Engineer: The target is a DUF2442 domain-containing protein, and its site is a patch of loops and helices offering aromatic rings, backbone groups and acidic side chains.

The target sequence is: MSIPRLLKVTPREDRSLVLEYDSGERKVFDVNPYISGSWYGELGEIPYFNTVSVVSGGSGIAWPHGQDIAPHDLYELSVSC

The starting 68-residue minibinder is: MSKLISEFRYEYNRLGYLTRKKIEKEVDSEFSEEKLLKTAKVVIDAIGDSYGELQELARELKKILENQ

How do they meet?

Analyst: All structures and binding effects here come from computation, not experiment. Binder residues 17 to 19 hydrogen-bond through their backbone to target Asp68, while binder Asp45 and Ala46 pair with the backbone of target Ser38 and Trp39. Nearby side chains rest on the target's Tyr34, Trp39 and Tyr40. Each design is compared with its parent, the best design so far.

Engineer: What happens with lysine in place of Leu15 and isoleucine in place of Leu18 in the binder?

Analyst: The predicted loss is large. In the parent, loop residue Leu15 grazes target Ala70, and Leu18 in helix 2 lies against target Asp68. The new design cannot be placed reliably, so the cause is unclear.

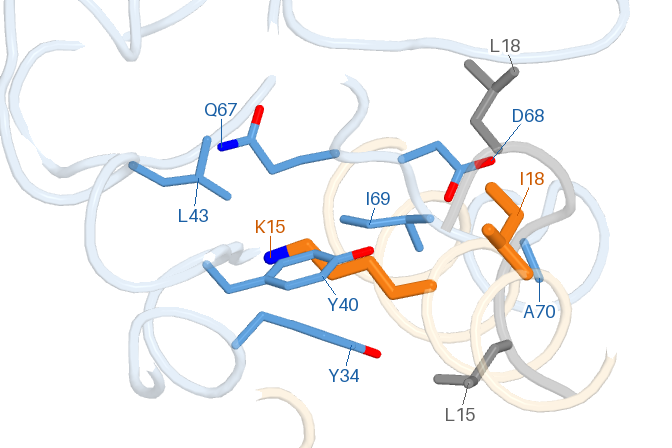
Binder Lys15 and Ile18 near target Asp68 and Ala70, with old side chains gray, new ones orange and target residues blue. Only one of the repeated predictions is pictured each time, with dashes for its possible hydrogen bonds; only those that persist from model to model count as bonds in the text.

Engineer: And asparagine in place of Thr19, with valine in place of Ala46?

Analyst: That scores far below the parent. Binder Thr19 hydrogen-bonds to target Tyr40 and Asp68, and Ala46 in helix 3 sits against target Trp39. Either mutation might disturb this close fit, but no dependable pose emerges.

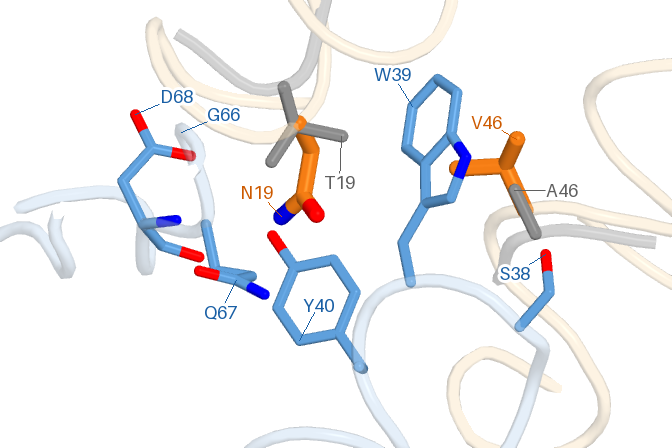
Binder Asn19 and Val46 near target Trp39, Tyr40 and Asp68.

Engineer: What about isoleucine in place of Arg14 and glutamine in place of Ser50?

Analyst: They are predicted to impair binding severely. Binder Arg14 in helix 1 forms a salt bridge with target Asp73, and loop residue Ser50 touches target Tyr34. Isoleucine cannot keep that bridge, though the new arrangement is uncertain.

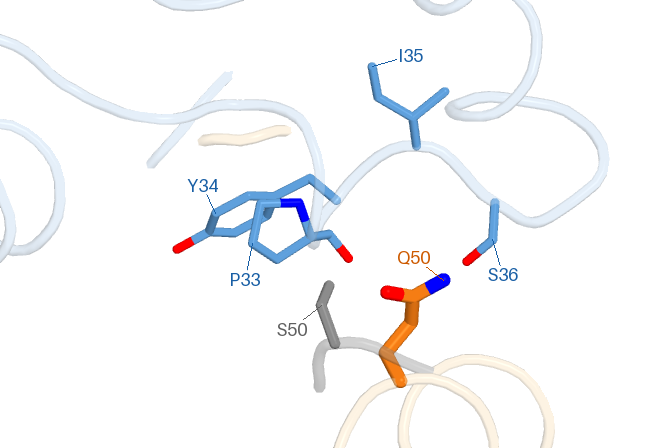
Glutamine in place of binder Ser50, near target Pro33 and Tyr34.

Engineer: Lysine in place of Leu18 and alanine in place of Ile23?

Analyst: The predicted effect is strongly negative, with no trustworthy pose. The original helix 2 residues lean on target Asp68 and Trp39, respectively, so losing their hydrophobic bulk may be costly.

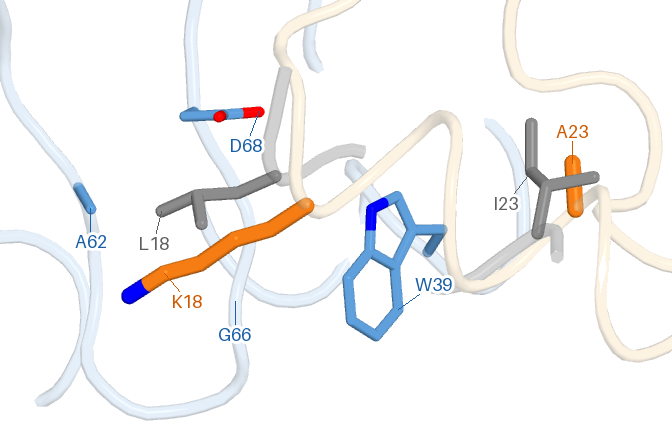
Binder Lys18 and Ala23 with target Trp39, Gly66 and Asp68.

Engineer: How about leucine in place of Lys22 and methionine in place of Ala46?

Analyst: This pair is predicted to destabilize the complex greatly. Both original residues touch target Trp39, and Lys22 also hydrogen-bonds to the backbone of target His65. Leucine's side chain cannot do that, but without a settled pose neither mutation can be singled out.

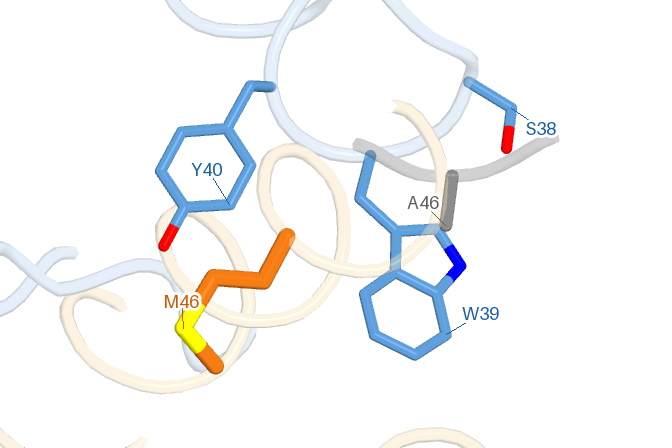
Methionine in place of binder Ala46, near target Ser38, Trp39 and Tyr40.

Engineer: Glutamate in place of Tyr51 and lysine in place of Glu56?

Analyst: That is predicted to improve binding and becomes the parent. Binder loop residue 51 leaves target Tyr34 to rest on Pro33, making a backbone hydrogen bond there. Binder position 56, in helix 4, has no lasting contact either way. Elsewhere, hydrogen bonds to target Trp39 and Tyr40 appear as some packing on Trp39 goes, suggesting the binder seats differently.

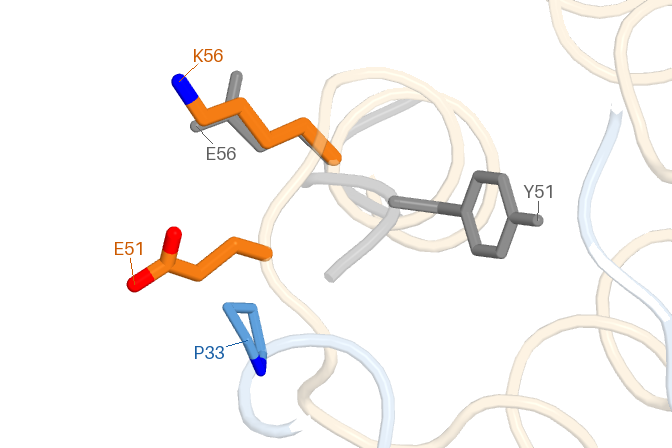
Binder Glu51 and Lys56, shown with target Pro33.

Engineer: What of serine in place of Ala46 and glutamine in place of Ile47?

Analyst: It scores far below the new parent. Binder Ala46 bonds to the target backbone from Ser38 to Tyr40, and Ile47 covers target Tyr40. Polar side chains may suit this aromatic patch poorly, though their placement is unresolved.

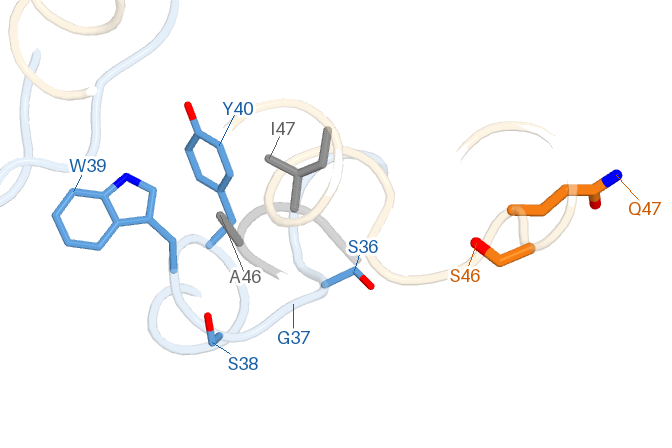
Binder Ser46 and Gln47 near target Ser38, Trp39 and Tyr40.

Engineer: Methionine in place of Gly16 and leucine in place of Ile47?

Analyst: A large predicted loss follows, and no clear pose. Binder Ile47 contacts target Tyr40, while loop residue Gly16 skims target Asp68 to Ala70. Methionine might crowd or stiffen that loop, but its effect is not isolated.

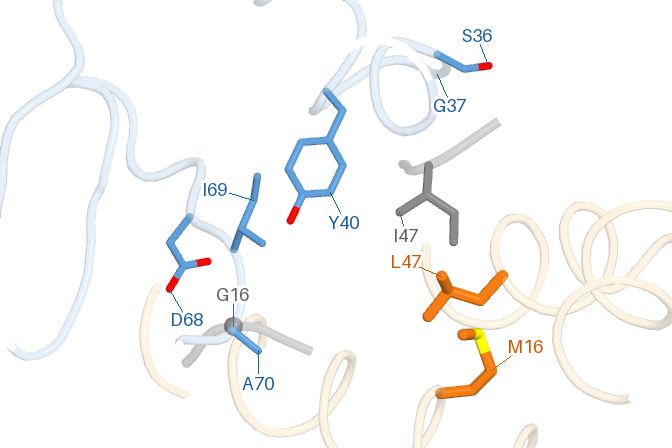
Binder Met16 and Leu47 near target Tyr40, Asp68 and Ala70.

Engineer: Aspartate in place of Tyr17 and tyrosine in place of Glu51?

Analyst: The predicted effect is negative. Binder residue 17 keeps its backbone bond to target Asp68, while Tyr51 trades target Pro33 for Tyr34. The lost bond to Pro33 could matter, as could repulsion between the aspartates.

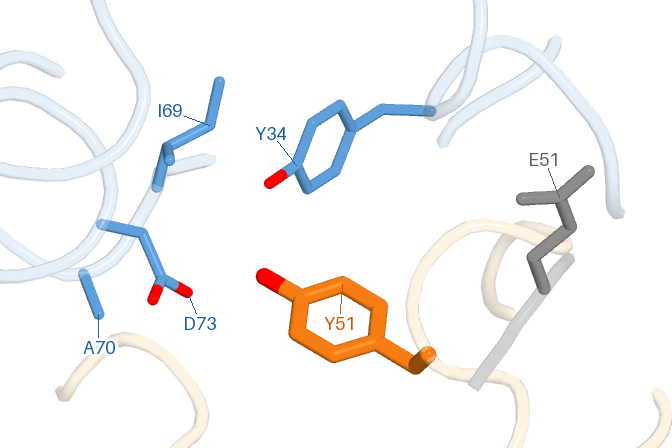
Tyrosine in place of binder Glu51, with target Tyr34 and Asp73.

Engineer: And isoleucine in place of Leu18, with alanine in place of Ser50?

Analyst: Together they are predicted to impair binding sharply. Binder Ile18 keeps leucine's contacts, and Ala50 sits more firmly on target Pro33 and Tyr34. The cost may lie elsewhere: binder Thr19 stops packing against target Tyr40, and binder Ala46 loses its backbone bond to target Ser38.

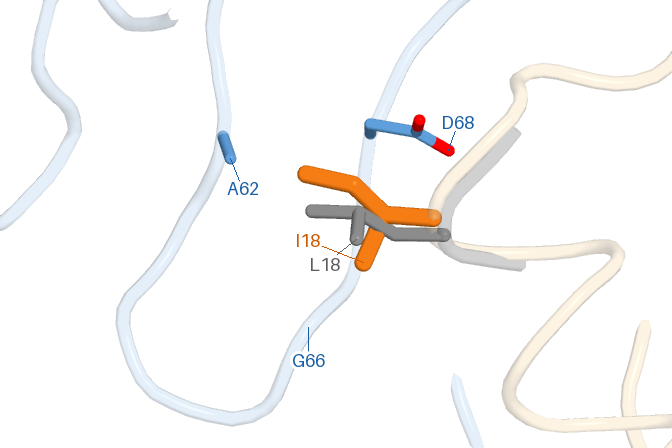
Isoleucine in place of binder Leu18, near target Gly66 and Asp68.

Engineer: Phenylalanine in place of Ser50 and alanine in place of Glu51?

Analyst: This design scores below the parent. Where serine only brushes the target, Phe50 lies against target Tyr34 and Tyr40, but Ala51 lets go of target Pro33. Hydrogen bonds to target Ser38 and Trp39 also go, and the added packing apparently does not compensate.

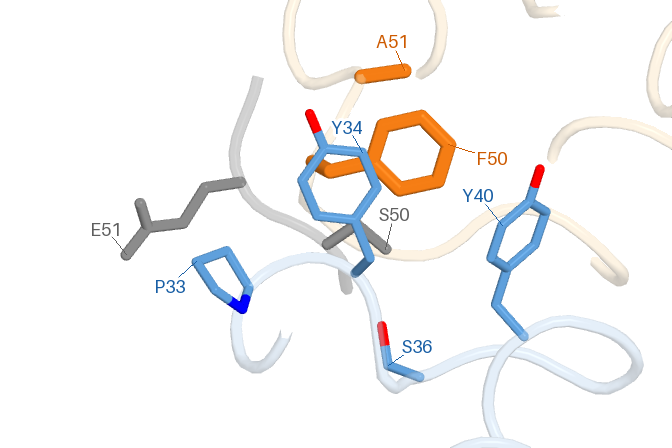
Binder Phe50 and Ala51 with target Pro33, Tyr34 and Tyr40.

Engineer: What about phenylalanine in place of Tyr17 and leucine in place of Thr19?

Analyst: They are predicted to destabilize the complex markedly. Both keep their backbone bonds to target Asp68, but leucine lacks threonine's hydroxyl and loses its hydrogen bonds to target Trp39, Tyr40 and Asp68. That is a likely cause, although binder Arg14 also loses its salt bridge.

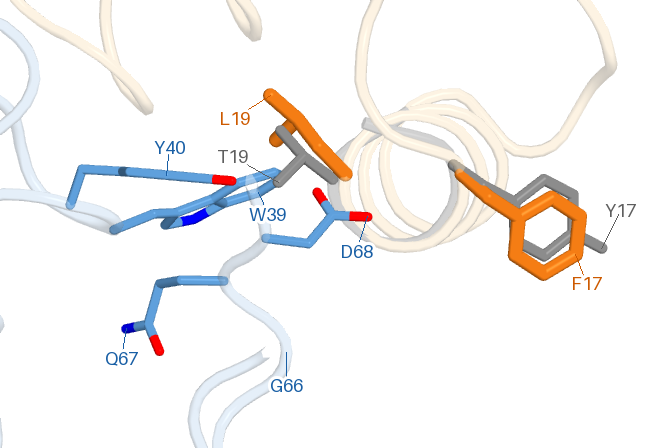
Binder Phe17 and Leu19 with target Trp39, Tyr40 and Asp68.

Engineer: Methionine in place of Ala46 and histidine in place of Glu51?

Analyst: This is a predicted gain, and both carry forward. Binder Met46 keeps the backbone bond to target Trp39 and adds packing there, giving up bonds to Ser38 and Tyr40. Binder His51 exchanges target Pro33 for Tyr34. Flexible methionine and flat histidine both suit aromatic neighbors, which may outweigh the lost bonds. Methionine's earlier loss therefore seems to depend on its partner mutation or parent.

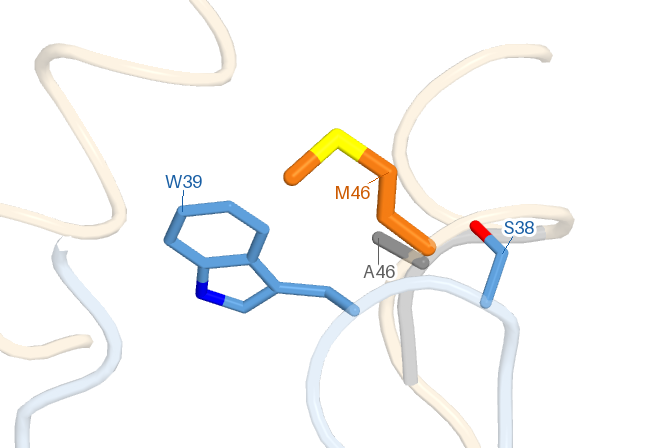
Methionine in place of binder Ala46, beside target Ser38 and Trp39.

Engineer: Glutamine in place of Lys22 and leucine in place of Ile47?

Analyst: The design scores above the parent and replaces it. These positions still touch target Trp39 and Tyr40, respectively, so the benefit may be indirect. Binder Met46 gains a backbone bond to target Ser38, and binder Arg14 leaves target Asp73 to pack against and hydrogen-bond with His72.

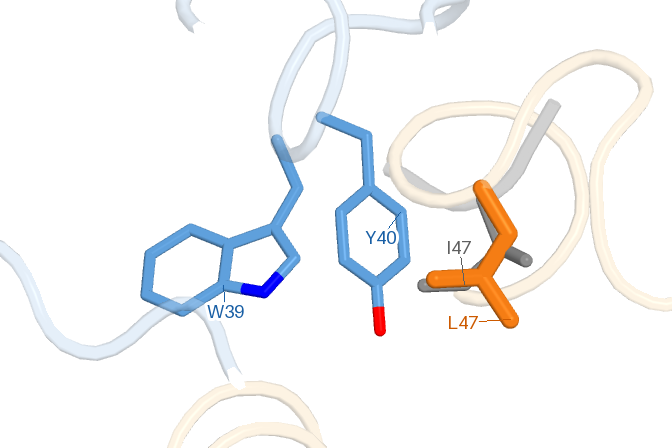
Leucine in place of binder Ile47, beside target Trp39 and Tyr40.

Engineer: How about glutamate in place of Arg14 and glutamine in place of Ser50?

Analyst: The predicted loss is large, and the pose is uncertain. In the parent, Arg14 engages target His72 and Ser50 meets target Tyr34. Glutamate may be repelled by target Asp73, or glutamine may fit the loop poorly.

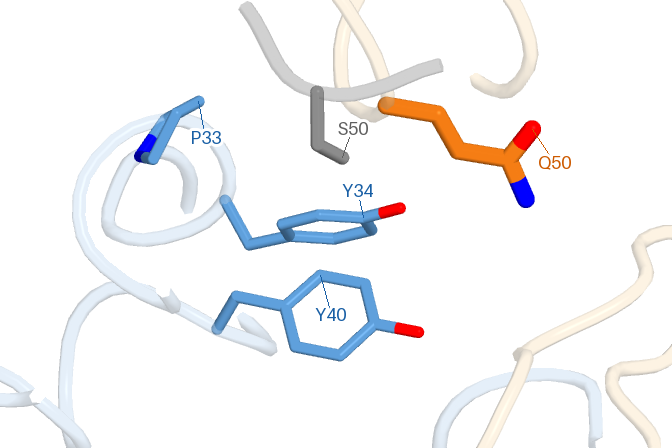
Glutamine in place of binder Ser50, near target Tyr34 and Tyr40.

Engineer: Valine in place of Leu47 and aspartate in place of Ser50?

Analyst: That scores far below the parent. Binder Val47 still touches target Tyr40 and adds a backbone bond to Ser36. However, Asp50 loses target Tyr34, and binder Thr19 no longer packs against target Trp39. A charge may be unwelcome beside the tyrosine ring.

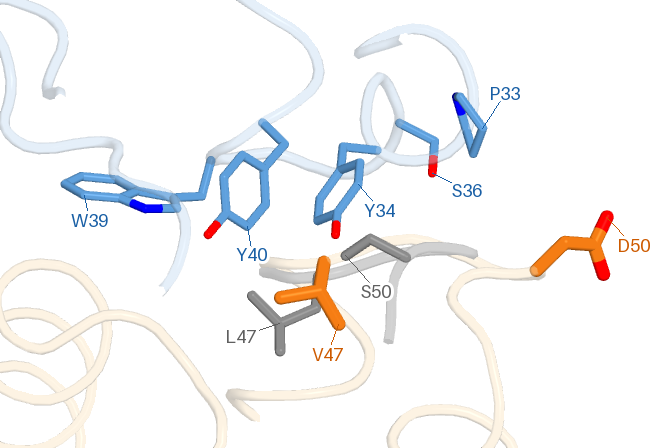
Binder Val47 and Asp50 with target Tyr34, Ser36 and Tyr40.

Engineer: Which design is best overall?

Analyst: The one carrying Gln22, Met46, Leu47, His51 and Lys56, which scores far above the start and has a confidently predicted interface.

Its sequence is: MSKLISEFRYEYNRLGYLTRKQIEKEVDSEFSEEKLLKTAKVVIDMLGDSHGELQKLARELKKILENQ

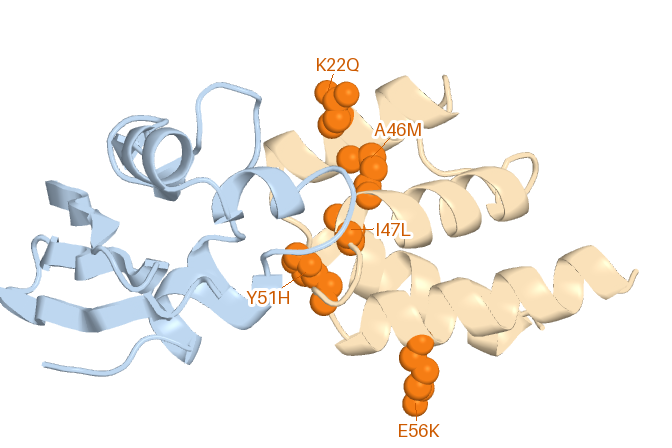
The final complex, with the target pale blue, the binder pale orange and side chains that differ from the start as orange spheres.

Engineer: So what does this target want from a binder?

Analyst: The predictions favor backbone hydrogen bonds surrounded by packing on aromatic rings. Binder residues 17 to 19 hold target Asp68, while Asp45, Met46 and Asp49 hold the target loop from Ser36 to Trp39. Binder position 19 appears to need a small hydroxyl-bearing side chain. The favored binder also sets Leu18 against target Gly66 and Asp68, Gln22 and Met46 against target Trp39, Leu47 against target Tyr40, Ser50 and His51 against target Tyr34, and Arg14 against target His72.

Because the mutations come in pairs, individual preferences remain inferences. With that caution, the predictions argue against replacing binder Arg14, Leu18, Thr19 or Ser50, adding bulk at Gly16, or making positions 46 and 47 polar.